Engineer: What is the target?

Analyst: It is the replicative helicase inhibitor G39P N-terminal domain-containing protein from Agrococcus pavilionensis, possibly just one domain of it.

Engineer: The target sequence is: MRDSEMAKLLAVAATVDNRIVTREMVGGWMGAIGHLDYEASVRALHEHRRSSTEYLQPAHIAALVRDEAWSERGLPPAAEREAFEAFVSFTGELRDVAAAHWNDPEWRAERLDRARHEHHERAIEGSA

The starting minibinder is: MSDREFQALYHAYKLLIKQGVPISEEDDDRIERLVREEAAANPDLSPREIAERVVRRFRRARQ

Computed backbone of the complex, before any changes:
Amino acid sequence: MRDSEMAKLLAVAATVDNRIVTREMVGGWMGAIGHLDYEASVRALHEHRRSSTEYLQPAHIAALVRDEAWSERGLPPAAEREAFEAFVSFTGELRDVAAAHWNDPEWRAERLDRARHEHHERAIEGSA
Amino acid sequence: MSDREFQALYHAYKLLIKQGVPISEEDDDRIERLVREEAAANPDLSPREIAERVVRRFRRARQ
Repeated sequence: MRDSEMAKLLAVAATVDNRIVTREMVGGWMGAIGHLDYEASVRALHEHRRSSTEYLQPAHIAALVRDEAWSERGLPPAAEREAFEAFVSFTGELRDVAAAHWNDPEWRAERLDRARHEHHERAIEGSA
Repeated sequence: MSDREFQALYHAYKLLIKQGVPISEEDDDRIERLVREEAAANPDLSPREIAERVVRRFRRARQ
């Protein structure tokens, strides 16, 4: 993101919260989100304003830009990330395969059942 | 870009947004150039005063 794009981003942010933009604030925003794409950051800003009453901080923008990138790659929503990782760890499925079927509840149930059976079989063998 | 120029650019965008003036990607380079010109020509003006001059010039050129 260029300096001019950051100035514009902060101007858009200020339309709501009327914040005072100091050199220290600019440095903090550049450090936190200056590596992000400007257009993605603007979409994240507008999404935050639609979905939250919290005072906009650069971390909100970073999180929403990350969530959007996850969605574009077909990966599970960020809100489901922990559940997705637990599923992959428990079932042993390849991450790309699990991502492709994440919205298929019957597929997930079958793979959980298979994994439960395999875990049970390993426990029986270990007791021999 | 200097802090003074950054602040002037920020204030210029803020004014244009408040006034409902559409700003294209092509306009961004022009606005930045106007900020640099006005800042250089007016070393004693505040960033807000520079931004006011930039907005007047930007809008006048579009009429």

Where is the site?

Analyst: It covers the target's helical stretch from D3 to T15, the loop bearing V21 and T22, and R23 and V26 on the next helix. The binder lays its first helix along this surface, with its second near the target's K8. All structures and outcomes here are computed, not measured.

Engineer: What does K14H+D28F do?

Analyst: This candidate is a far poorer predicted binder. Binder position 14 shifts from the target's A14 to T15. Position 28 trades its salt bridge with the target's K8 for packing against E5, K8 and Y38. Losing the charge pair may hurt, but neither mutation is tested alone.

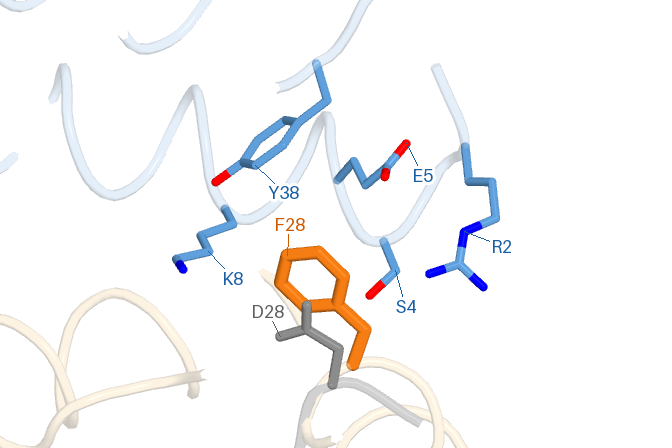
D28F near the target's R2, S4, E5, K8 and Y38, with the old side chain gray, the new one orange and target residues blue. The close-ups each come from a single predicted structure, whose polar contacts are dashed; the discussion ignores those that don't recur across predictions.

Engineer: And Y10K?

Analyst: By the model, it is much less likely to bind. The tyrosine, on the first helix, covers the target's L10, A11, A14 and V21, and with lysine no reliable binding arrangement emerges. A flexible, charged chain probably cannot replace a broad ring on this nonpolar patch.

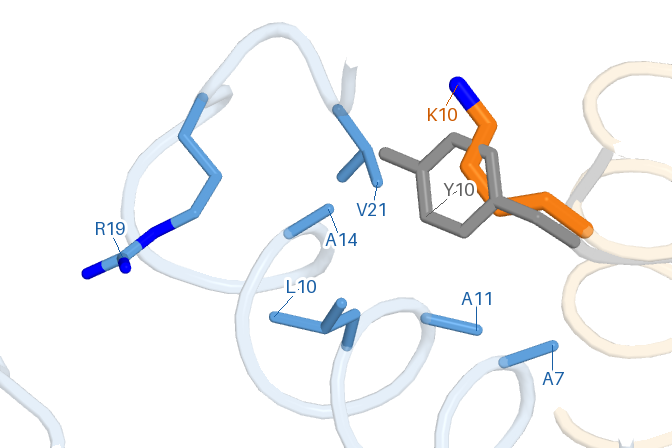
Y10K with the target's A7, L10, A11, A14, R19 and V21.

Engineer: How does I17Y fare?

Analyst: It is a poorer predicted binder. Isoleucine nestles against the target's A11, V12 and T15, while tyrosine keeps only T15, suggesting that the ring fits badly. The binder's D29 also loses its salt bridge to the target's R2.

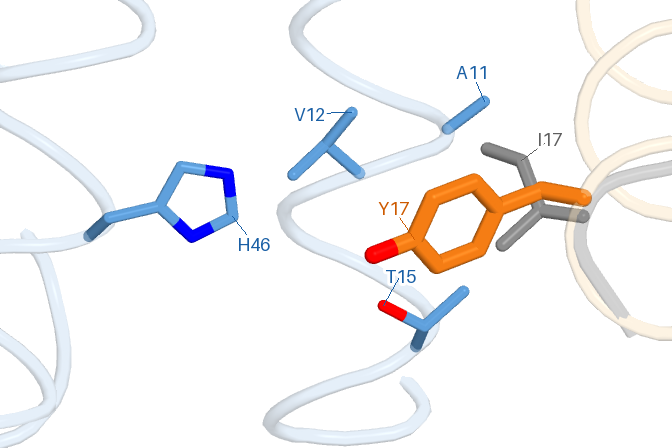
I17Y beside the target's A11, V12, T15 and H46.

Engineer: What about F6M+Y10T?

Analyst: The pair is far less likely to bind, by the model. Both first-helix rings go, including F6, which lies across the target's D3, M6, A7, L10 and V26. The binder's placement becomes uncertain, so the mutations' separate effects cannot be read.

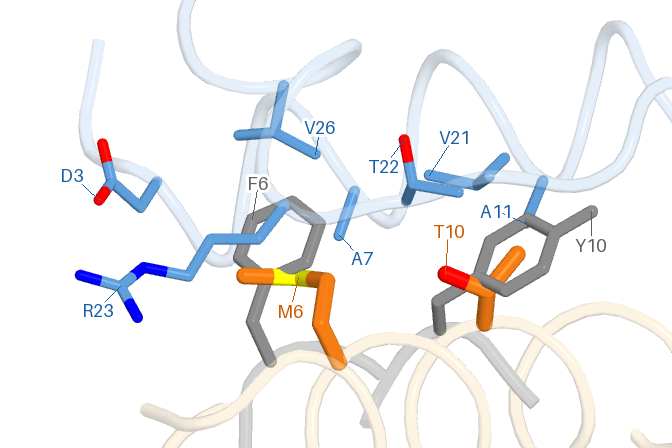
F6M+Y10T with the target's D3, A7, A11, V21, T22, R23 and V26.

Engineer: What happens with L9R?

Analyst: The result is a much poorer predicted binder. Leucine rests on the target's S4 and A7, which arginine only grazes, and the binder's F6 loses the target's D3 and M6. A long, charged chain seems ill suited to this close fit.

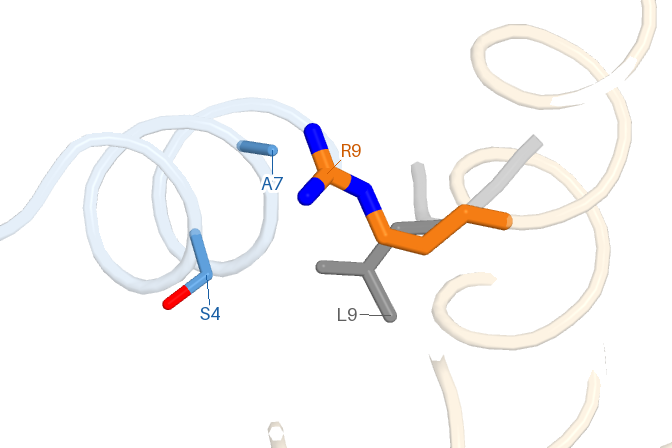
L9R next to the target's S4 and A7.

Engineer: And E32L?

Analyst: It is a better predicted binder and becomes the running best. The glutamate, on the second helix, only brushes the target's R2 and S4, and leucine makes no lasting contact. The binder's M1 gains the target's S4, while its D29 loses the salt bridge to R2. These contacts do not readily explain the gain.

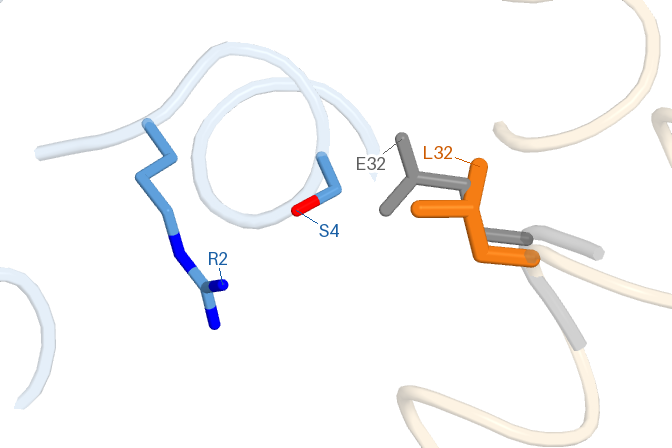
E32L near the target's R2 and S4.

Engineer: How does E25Q+D28S compare?

Analyst: It is less likely to bind than the running best, by the model. Glutamine removes a negative charge close to the target's E39, but serine reduces the salt bridge with the target's K8 to a hydrogen bond. That loss may outweigh any relief from repulsion.

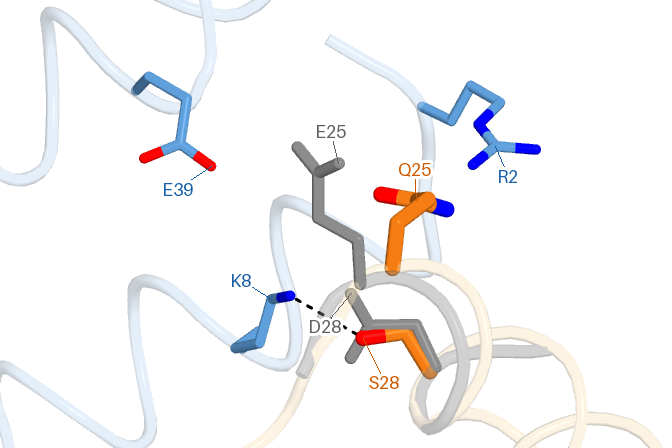
E25Q+D28S with the target's R2, K8 and E39.

Engineer: What does Y10E give?

Analyst: It gives a far poorer predicted binder. Glutamate still reaches the target's L10, A11 and V21, exchanging A14 for A7. Touching the patch appears insufficient, probably because burying a charge against nonpolar residues is costly.

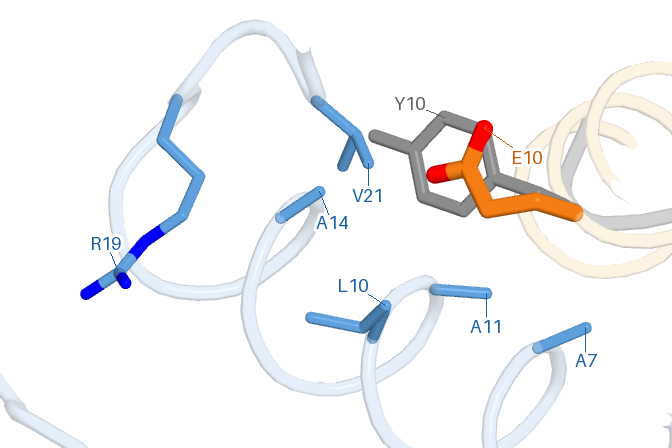
Y10E among the target's A7, L10, A11, A14, R19 and V21.

Engineer: And Y13I?

Analyst: By the model, this candidate is far less likely to bind. Isoleucine keeps tyrosine's contact with the target's K8 and adds A11, so the contacts leave the drop unexplained. Perhaps a flat ring covers the lysine's hydrocarbon stem better.

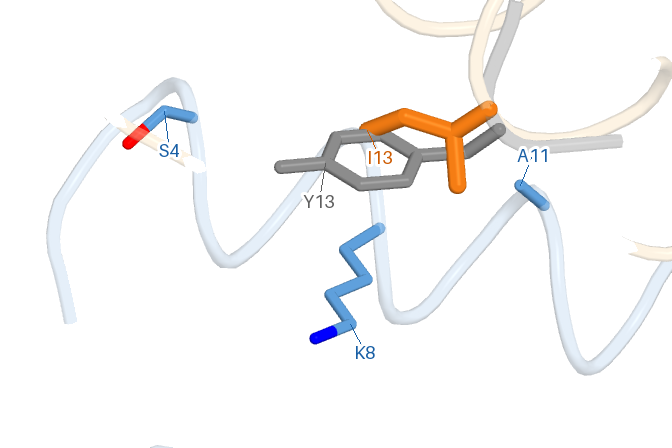
Y13I beside the target's S4, K8 and A11.

Engineer: What about Y10V?

Analyst: It makes a much poorer predicted binder. Of tyrosine's partners on the target, valine retains only V21, and the binder shifts position. Together with the lysine and glutamate results, this suggests the patch needs breadth as well as nonpolar character.

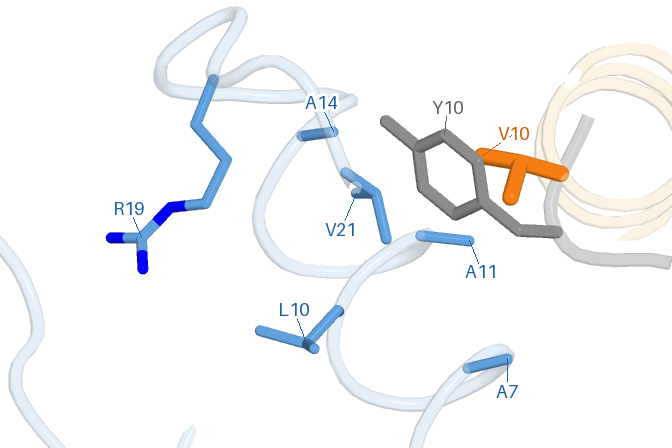
Y10V with the target's A7, L10, A11, A14, R19 and V21.

Engineer: How does L9Q+I17L do?

Analyst: The model rates it much less likely to bind and finds no dependable placement. Glutamine brings a polar group to the spot facing the target's S4 and A7, and leucine changes the branching beside A11, V12 and T15. Either mutation could be responsible.

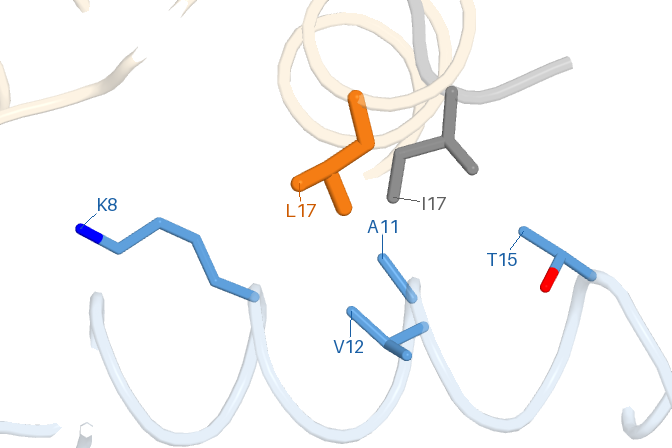
I17L near the target's K8, A11, V12 and T15.

Engineer: And F6L?

Analyst: This is a far poorer predicted binder. Leucine holds the target's D3 and V26 but gives up M6, A7 and L10. Although nonpolar, it seems too small to span the surface that the ring covers.

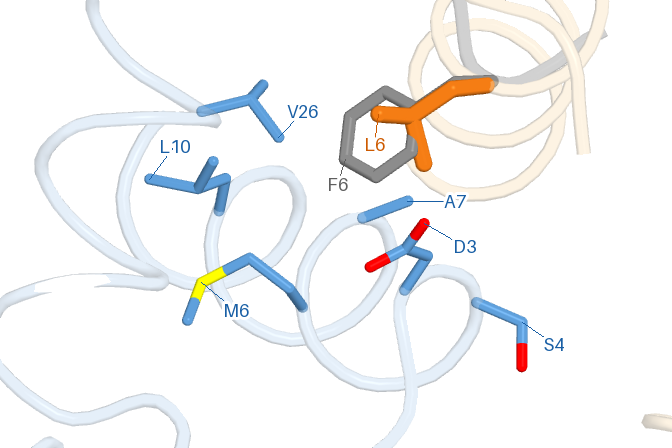
F6L with the target's D3, S4, M6, A7, L10 and V26.

Engineer: What comes of Q7F+I31V?

Analyst: It is more likely to bind, by the model, and joins E32L in the running best. On the first helix, glutamine's hydrogen bond to the backbone of the target's V21 gives way to a ring lying against V21, T22 and V26. Position 31 has no persistent target contact before or after. The added nonpolar packing is a plausible cause, though Q7F is never tested alone.

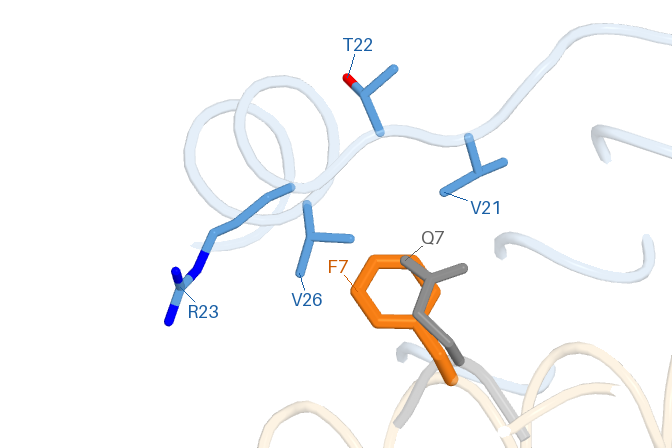
Q7F beside the target's V21, T22, R23 and V26.

Engineer: What does D3P do?

Analyst: It is about as likely to bind as the running best, by the model, and is not kept. The binder's aspartate forms a salt bridge with the target's R23, which proline merely skims. The bridge may matter little, or a new contact from the binder's F7 to R23 may compensate.

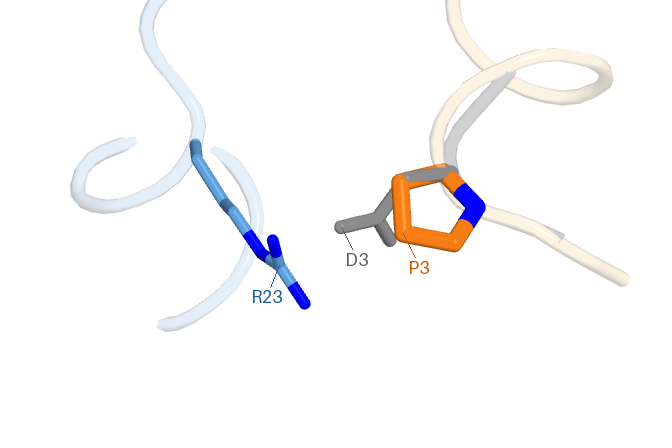
D3P next to the target's R23.

Engineer: And F6I?

Analyst: That candidate is a poorer predicted binder. Of the ring's partners on the target, isoleucine keeps only D3. As with leucine, a smaller aliphatic side chain apparently leaves this surface underfilled.

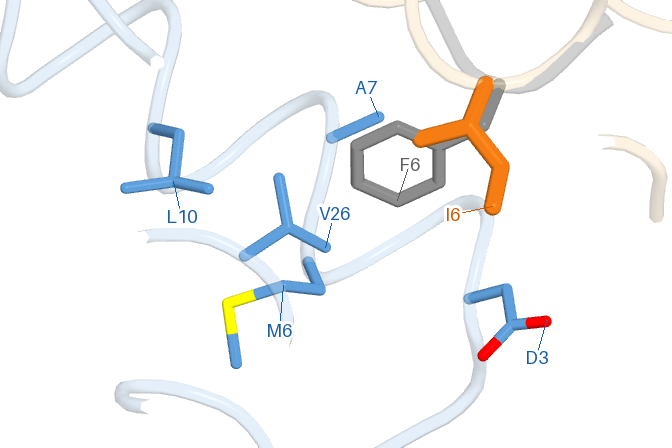
F6I with the target's D3, M6, A7, L10 and V26.

Engineer: How does I23W fare?

Analyst: It is neither a better nor a poorer predicted binder, so the running best stands. From the binder's loop, tryptophan leans on the target's K8, which isoleucine hardly reaches. Extra contact at this edge seems to add little.

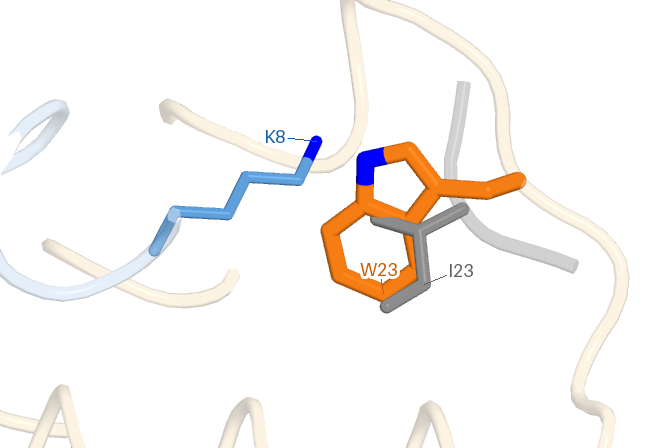
I23W beside the target's K8.

Engineer: Which design is best overall?

Analyst: The one carrying Q7F+I31V+E32L, a far better predicted binder than the start, with a confidently modelled interface. Its sequence is: MSDREFFALYHAYKLLIKQGVPISEEDDDRVLRLVREEAAANPDLSPREIAERVVRRFRRARQ

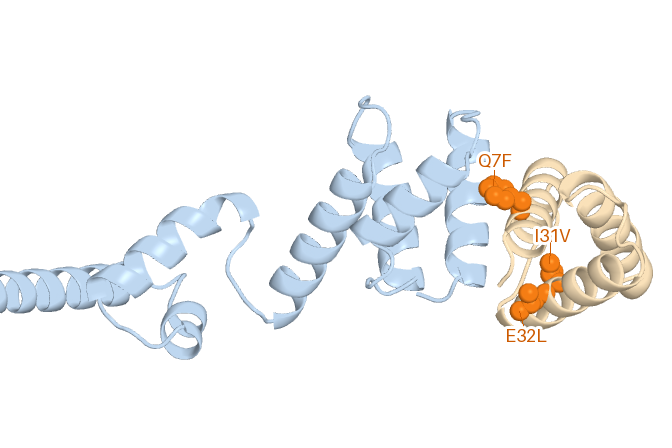
The final complex, with the target pale blue, the binder pale orange and the side chains that differ from the start as orange spheres.

Engineer: What does this target want from a binder?

Analyst: The predictions favor a first helix presenting broad rings: F6 over the target's M6, A7, L10 and V26, Y10 over its L10, A11, A14 and V21, and Y13 along its K8. They favor compact nonpolar side chains at binder positions 9 and 17, and probably phenylalanine at 7 and an aspartate at 28 to pair with the target's K8. L32 is favored without a clear interface role, while binder positions 3 and 23 tolerate the changes tried. The predictions argue against charges at 9 or 10, smaller replacements for the rings at 6, 10 and 13, and a bulky ring at 17.